# Fitting a Helical Minibinder to a STAS Domain

How does a small protein grip a surface that is partly oily and partly charged? The site on our target, a STAS domain-containing protein from Micromonosporaceae, sets leucines and an isoleucine beside several arginines and a glutamate. Covering nonpolar groups is generally favorable, but a polar group taken out of water needs a new partner.

All structures and binding effects described here are predicted by computer, and none has been measured.

Target sequence: MATIFPVGTGVGRAEIPALCAALAALLHGREPGVVLCEMAGPGRPGIATVEALARLRLTAQRYGWQLRVRGMTTELHRLIGLLGLTAVLPADGDIHP

Starting binder, 90 residues: MAKLKKFMDKVFLVIKAIKEGRDNLQKLMKEQDENFPESAVKDDKSGRELRKAYKKVKKAVEKGEKGKKKLKKLFQKLFRALIVYFDEHR

Structure prediction before any mutation:
């Protein structure tokens, strides 16, 4: 079972706790599956984008859910690799320029 | 928490500098080591893991470690420990 969770590419650090709470509320009490974090919206990915995805992954893990990143750009993939998080933030589908 | 977030930003800059092969890497790593906001880190499981990861980085920097791959891995582990800590202390 897959659930789509939109995440803004330009997410700020201040938004991250609310995103994690929203994901937790969505997953609570449901049979575990895969969260598809859909990258959306304007802006370029930064360190906060990767931080958000990593903390969302930890949230999903608490509920037994796996997490994959959909709509991953080459730039985001590069940042994830730079920070050593490729194994925990795998792409869902193709990586787009 | 603001001091620790600034520390994480500097960890990222060190990782980036290692990847880019910058000549001033040793100075940058020493500045990062001296700026760890120890009083901002709580004495719980994620705080202890964060201190452990920092200690390994500090030790490597003090010994003059030159291996870029090893240094990058240590700073990446420190970054991940920061992520876990922030998640536990939202």
């Amino acid at each position: 079972m897959a659930t789509i969770f939109p995440v803004g590419t330009g997410v700020g650090r201040a938004e991250i706790p609310a995103l994690c709470a929203a994901l937790a509320a969505l997953l609570h009490g449901r049979e575990p599956g895969v969260v598809l974090c859909e990258m959306a919206g304007p802006g370029r990915p930064g360190i906060a984008t990767v931080e958000a995805l990593a903390r969302l992954r930890l949230t999903a893990q608490r509920y037994g859910w796996q997490l994959r990143v959909r709509g991953m750009t080459t730039e985001l993939h590069r940042l994830i690799g730079l920070l050593g998080l490729t194994a925990v933030l795998p792409a869902d589908g193709d990586i787009h320029p | 928490m603001a001091k620790l977030k600034k520390f994480m930003d500097k960890v990222f800059l060190v990782i980036k500098a290692i990847k880019e092969g910058r000549d001033n890497l040793q100075k940058l790593m020493k500045e990062q080591d001296e700026n760890f906001p120890e009083s901002a880190v709580k004495d719980d499981k994620s705080g202890r893991e964060l201190r452990k990861a920092y200690k390994k980085v500090k030790k490597a920097v003090e010994k003059g470690e030159k291996g870029k791959k090893k240094l990058k891995k240590l700073f990446q582990k420190l970054f991940r420990a920061l992520i876990v800590y922030f998640d536990e202390h939202r």

The binder meets the target mainly through its helices 1 and 4. Each step makes one or two replacements in the parent sequence, meaning the best design so far, and is judged against it.

## Step 1: F79I

Can isoleucine stand in for phenylalanine on binder helix 4?

Result: F79I comes out far behind in the prediction. The F79 ring rests against target I47 and L83, whereas the variant has no reliable placement on the target. A smaller, branched side chain probably cannot fill the same space.

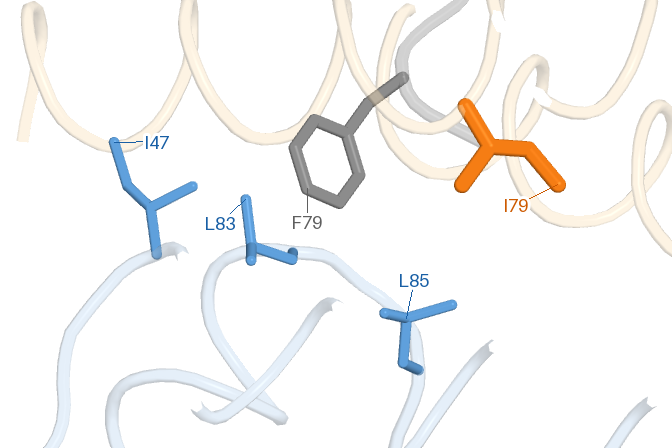
F79I near target I47, L83 and L85, with the old side chain in gray, the new one in orange and target residues in blue. Only one of the repeated predictions is pictured each time, with dashes for its possible hydrogen bonds; the discussion ignores those that don't recur across predictions.

## Step 2: K16M

What happens when a lysine on helix 1 becomes an uncharged methionine?

Result: K16M is a much poorer predicted binder. K16 only grazes target L82, yet the variant cannot be docked with confidence. So slight a contact does not explain so large a loss.

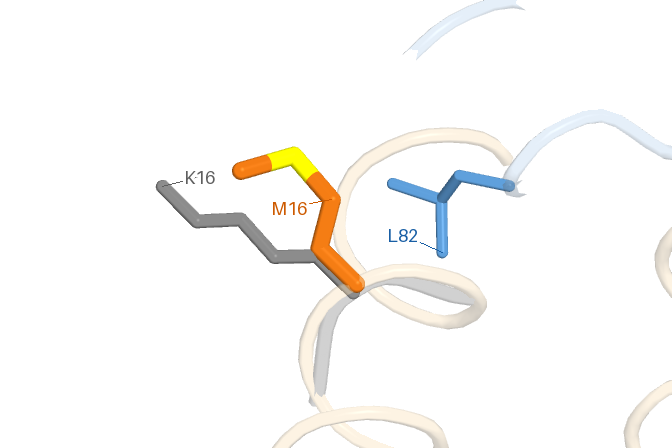
K16M beside target L82, with the variant laid onto the parent's pose.

## Step 3: D9A and F79L

Suppose helix 1 trades an aspartate for alanine while helix 4 trades a phenylalanine for leucine. What follows?

Result: The pair falls far behind in the prediction. In the parent sequence, D9 forms a salt bridge with target R13, and F79 covers target I47 and L83. With both the charge and the ring removed, no dependable complex emerges, and either replacement could be responsible.

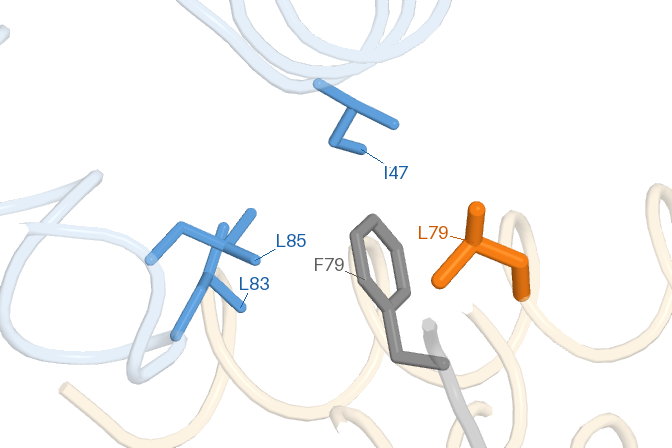
F79L with target I47, L83 and L85.

## Step 4: Q76L

Would a nonpolar leucine serve better than glutamine on helix 4?

Result: Q76L makes a far poorer predicted binder. Q76 hydrogen-bonds to the backbone of target L82 and lies against target L83 and G84, where a helix gives way to a loop. Leucine has similar bulk but no amide to make that bond, which may be why the variant's position is uncertain.

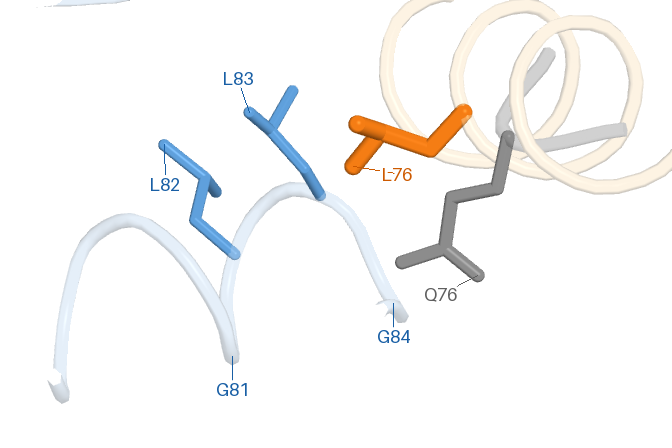
Q76L alongside target G81, L82, L83 and G84.

## Step 5: M8R

How does helix 1 fare with arginine in place of methionine?

Result: M8R comes out behind in the prediction. M8 leans on target E51. R8 keeps that contact and adds a salt bridge to it, but also presses against the positively charged target R13. Repulsion there may outweigh the new attraction.

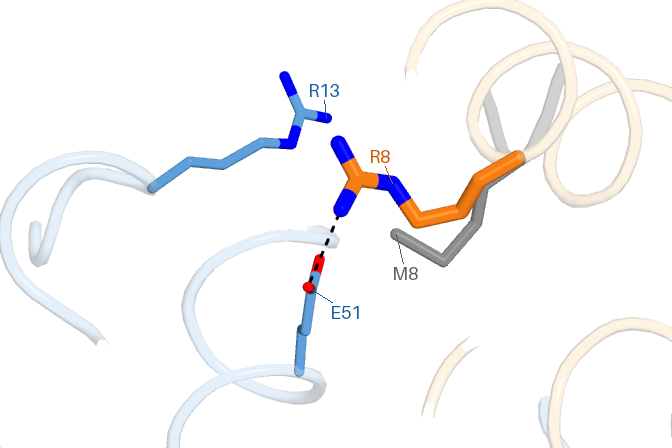
M8R with target R13 and E51.

## Step 6: D9L and F12R

What if helix 1 gives up a charge at one position and gains one a turn later?

Result: Predicted binding is much poorer. The replacements remove the aspartate that pairs with target R13 and the ring that nestles among target I47, L79, L82 and L83, and no trustworthy arrangement remains. Arginine seems ill suited to that oily patch, though its effect cannot be separated from that of D9L.

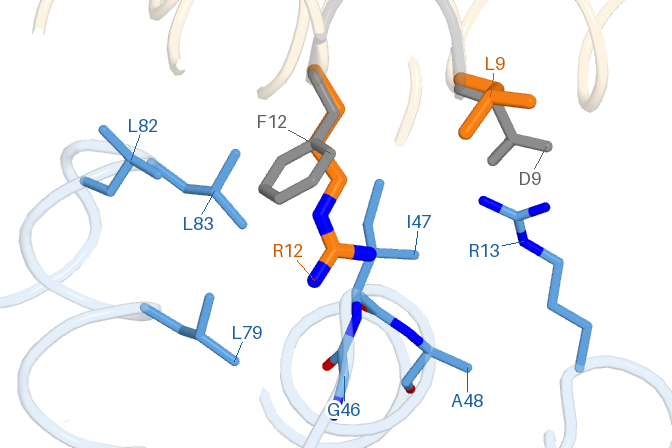
F12R and D9L laid onto the parent's pose, near target R13, I47, L79, L82 and L83.

## Step 7: K16E and I83K

What comes of reversing a charge on helix 1 and adding one on helix 4?

Result: This variant lands far behind in the prediction. K16 merely brushes target L82, while I83 sits against target E51 and A54. With no convincing fit for the variant, burial of the new lysine is one plausible cause, but K16E may also contribute.

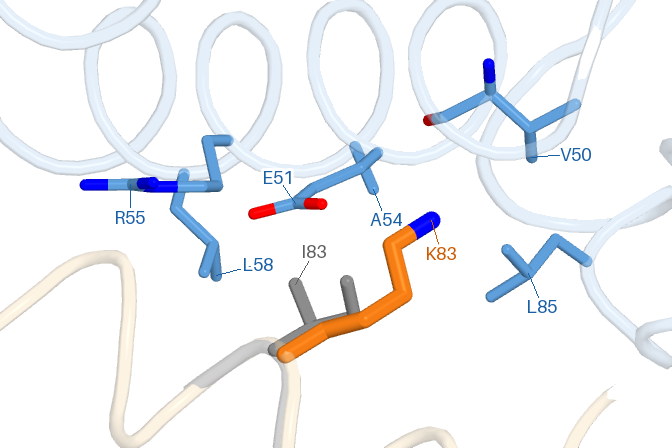
I83K overlaid on the parent's pose, near target E51, A54, R55 and L58.

## Step 8: Q76A

Is a small alanine enough at position 76 of helix 4?

Result: The prediction puts Q76A far behind. The variant has no well-defined placement. Like leucine, alanine cannot supply glutamine's hydrogen bond to the backbone of target L82, so two losses with different sizes of side chain point toward the missing amide.

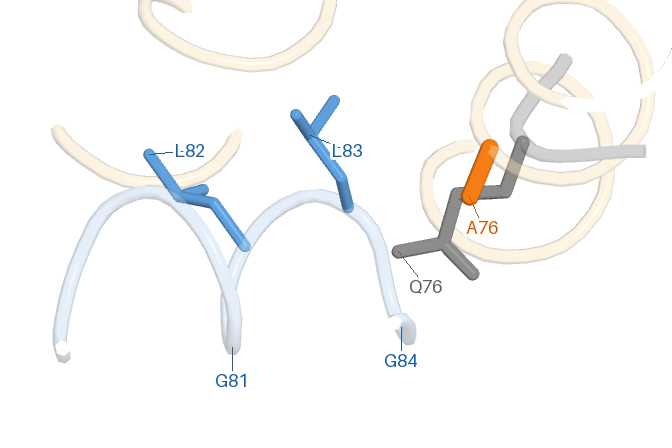
Q76A next to target G81, L82, L83 and G84.

## Step 9: I83L

Does it matter if an isoleucine on helix 4 becomes its isomer, leucine?

Result: I83L is a poorer predicted binder. Both side chains touch target E51 and A54, but elsewhere binder Q76 loses its contact with target G84. Moving the branch point may shift how the helix is seated.

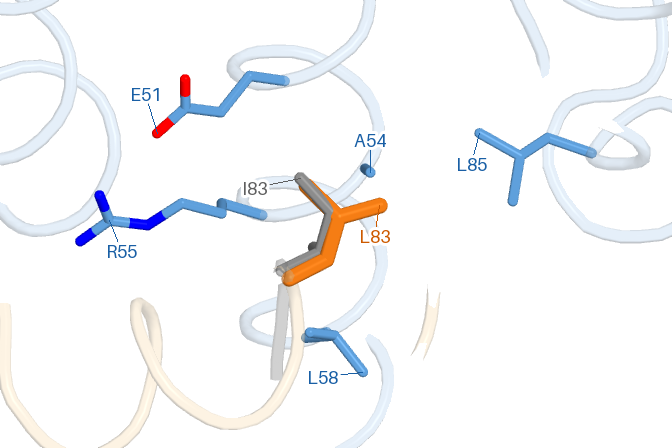
I83L among target E51, A54, R55, L58 and L85.

## Step 10: I83K

What does lysine do at this position when nothing else changes?

Result: I83K alone comes out far behind in the prediction. Isoleucine's fit against target E51 and A54 gives way to an uncertain complex, so this replacement does harm even without K16E. Although the target's glutamate is close, pairing with it probably does not repay the cost of stripping water from lysine.

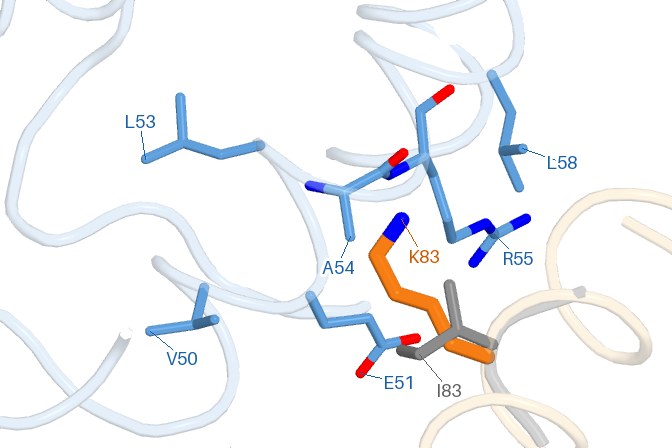
I83K laid onto the parent's pose, with target V50, E51, A54 and R55.

## Step 11: D9K and F86L

How about lysine for aspartate on helix 1, together with leucine for phenylalanine on helix 4?

Result: Together they give a much poorer predicted binder. K9 lies against target I47, and the salt bridge to target R13 is gone. Position 86 goes from a backbone hydrogen bond with target R55 to a glancing contact, while binder R80 loses its hold on target G84 and L85. The damage spans both helices and cannot be assigned to one replacement.

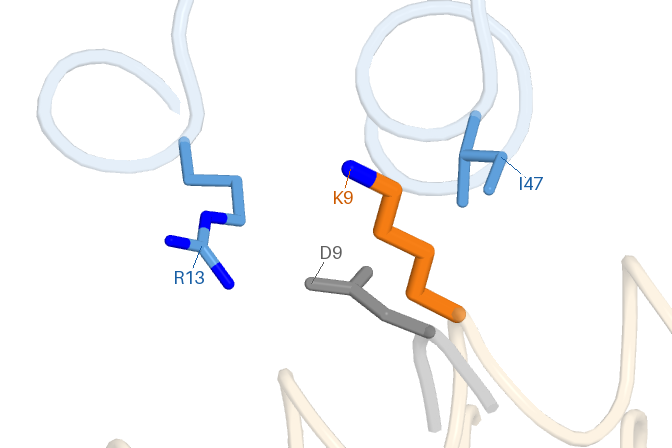
D9K with target R13 and I47.

## Step 12: F12Y

What does adding a hydroxyl to the ring at position 12 of helix 1 do?

Result: F12Y comes out ahead in the prediction and is carried into the parent sequence. Y12 keeps the contacts with target I47 and L79 but gives up those with target L82 and L83. No new hydrogen bond to the target appears, so the contacts leave the gain unexplained.

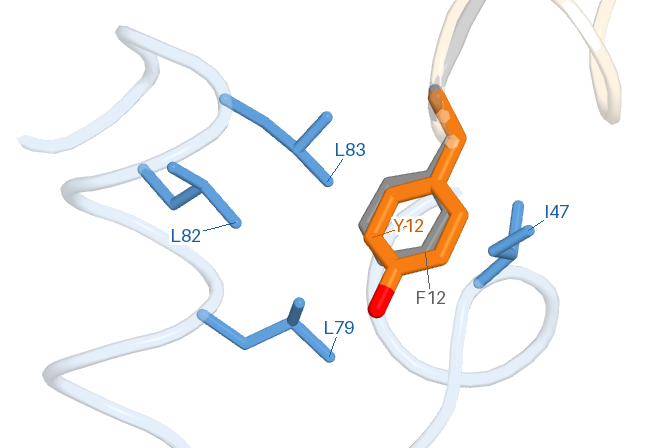
F12Y near target I47, L79, L82 and L83.

## Step 13: Q76L

With Y12 in the binder, does leucine at position 76 fare differently?

Result: Q76L is again a far poorer predicted binder. Glutamine still bonds to the backbone of target L82 in the new parent sequence, and without it the binder cannot be placed reliably. Tyrosine on helix 1 apparently does not relieve that dependence.

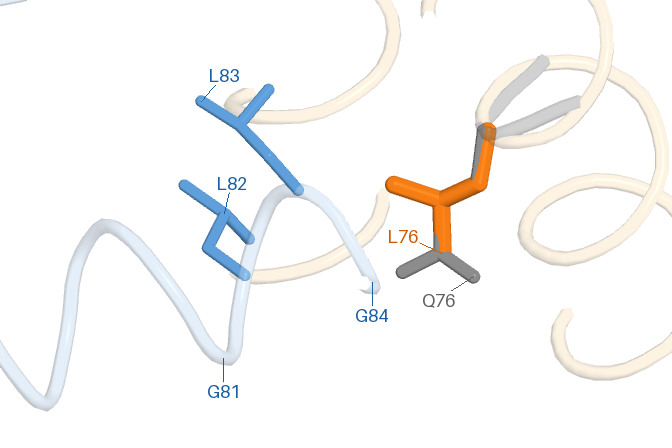
Q76L superimposed on the parent's pose, beside target G81, L82, L83 and G84.

## Step 14: I15T

Can threonine, which branches at the same carbon, replace isoleucine on helix 1?

Result: I15T trails far behind in the prediction. I15 rests on target L82, while the variant finds no clear binding position. Threonine is shorter and carries a hydroxyl, likely making it a poor partner for a leucine side chain.

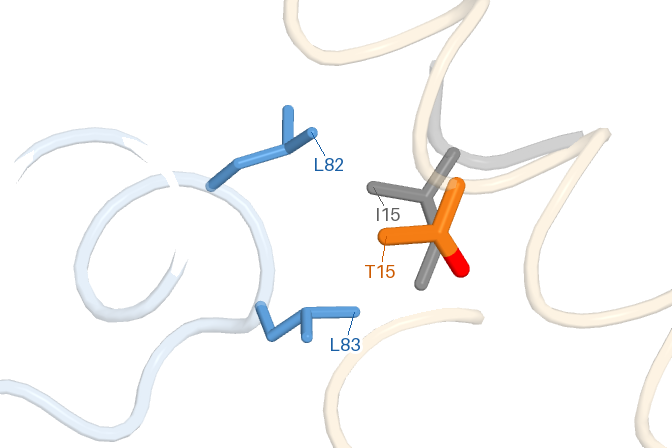
I15T laid onto the parent's pose, near target L82 and L83.

## Step 15: Q76V

How does a compact, branched valine perform at position 76?

Result: Q76V leaves the design far behind in the prediction. V76 still touches target L83, but loses the contact with target G84 and the hydrogen bond to target L82. Binder R80 also loses its bond to the backbone of target G84. Binder Y12 gains a contact with target L83, which seemingly cannot make up for those bonds.

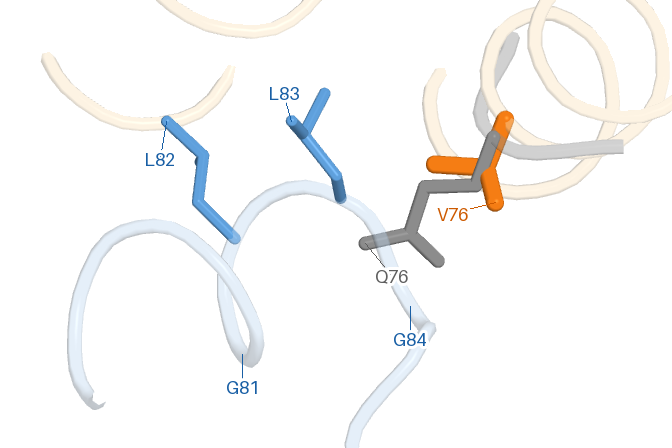
Q76V with target G81, L82, L83 and G84.

## Step 16: D33V

What follows when an aspartate on helix 2 becomes valine?

Result: D33V is a better predicted binder, and the replacement joins F12Y in the parent sequence. Neither residue makes lasting contact with the target. Elsewhere, binder K5 gains a salt bridge with target E51, and binder D87 settles against target R55. The effect may be indirect, perhaps through a small adjustment of the binder's helices.

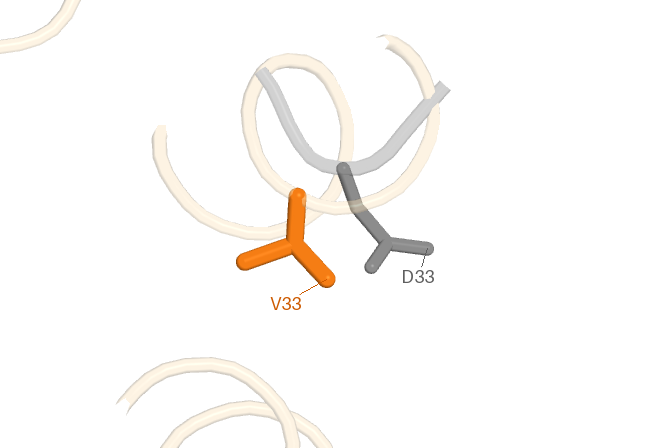
D33V, with no target residue close enough to be drawn.

## Step 17: D9S and F79L

How does this parent sequence respond to serine at position 9 and leucine at position 79?

Result: The double replacement is much poorer in predicted binding. D9 pairs with target R13 and touches target I47, while F79 lies on target I47 and L83. The variant yields no credible complex. As in step 3, a charge and a ring disappear together, so their shares in the loss are unknown.

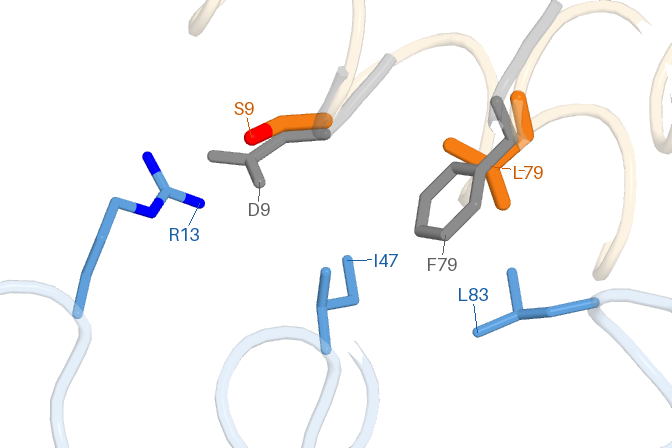
F79L and D9S with target R13, I47 and L83.

## Step 18: F86I

What if isoleucine replaces the phenylalanine near the end of helix 4?

Result: F86I comes out about level in the prediction and is not carried forward. Both side chains only skim target E51 and R55, which may explain the tolerance. Binder Y12 gains a contact with target L83. Binder K5 loses its salt bridge to target E51 but also escapes the like charges of target R13 and R55, so these shifts may cancel.

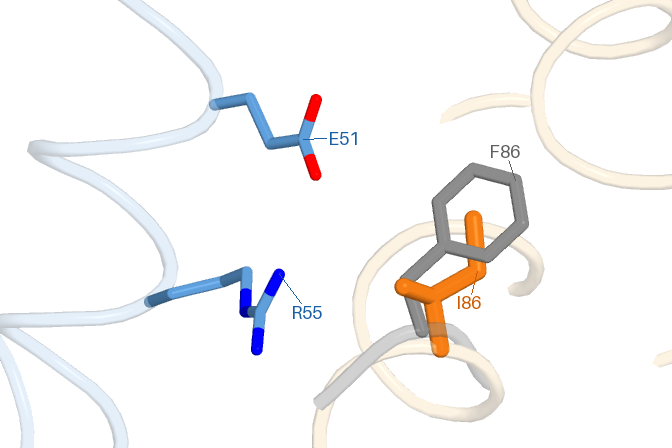
F86I near target E51 and R55.

## Step 19: R80W and R90E

What happens when an arginine on helix 4 becomes tryptophan and the C-terminal arginine becomes glutamate?

Result: The pair comes out ahead in the prediction, and both replacements are kept. R80's hydrogen bond to the backbone of target G84 is exchanged for a broad ring lying on target L58, L85 and V88. E90 keeps the contact with target P17 and adds a salt bridge to target R55, though it also nears the like charge of target E51. Both the nonpolar cover and the new charge pair could help, but neither is tested alone.

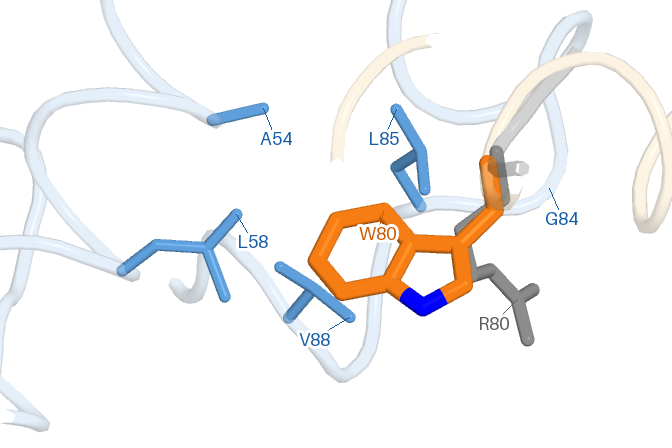
R80W among target A54, L58, G84, L85 and V88.

## The resulting design

The best design carries F12Y, D33V, R80W and R90E. It comes out far ahead of the starting binder in the prediction, and its interface is modelled with confidence.

Final sequence: MAKLKKFMDKVYLVIKAIKEGRDNLQKLMKEQVENFPESAVKDDKSGRELRKAYKKVKKAVEKGEKGKKKLKKLFQKLFWALIVYFDEHE

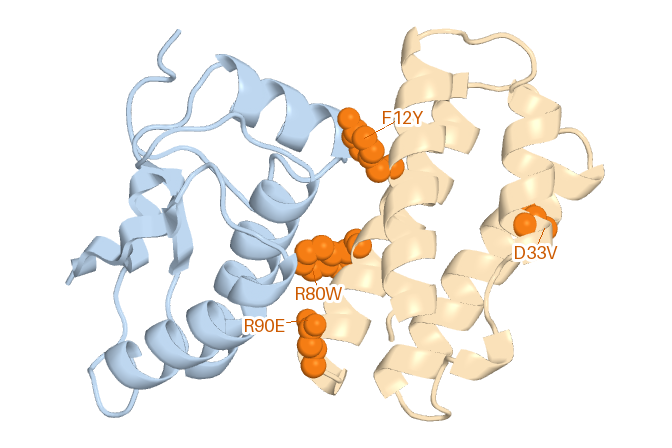
The whole final complex, with the target in pale blue, the binder in pale orange and the side chains that differ from the start as orange spheres.

## What does this target want from a binder?

The predictions favor large side chains over the target's nonpolar surface: tyrosine at binder position 12 against target I47 and L79, isoleucine at 15 against target L82, and phenylalanine at 79 against target I47 and L83. At binder position 83, facing target A54, isoleucine is preferred even to leucine. Tryptophan at 80 extends the cover to target L58, L85 and V88, although its support comes only in combination with R90E.

Around that core, the predictions favor well-matched polar groups. The clearest is glutamine at binder position 76, bonded to the backbone of target L82, where leucine, alanine and valine all fall far behind. In the best design, acidic residues meet the target's arginines: binder D9 pairs with target R13, binder D87 with target R55 and R62, and binder E90 with target R55, though none is varied alone. Away from the interface, valine is favored over aspartate at 33.

The changes to avoid, by these predictions, are shrinking binder F79 or I15, removing the amide of Q76, and placing a positive charge at 8 or 83, or probably at 12. Lightly engaged positions need individual checks, since the binder tolerates isoleucine at 86 but is predicted to bind far more poorly with methionine at 16.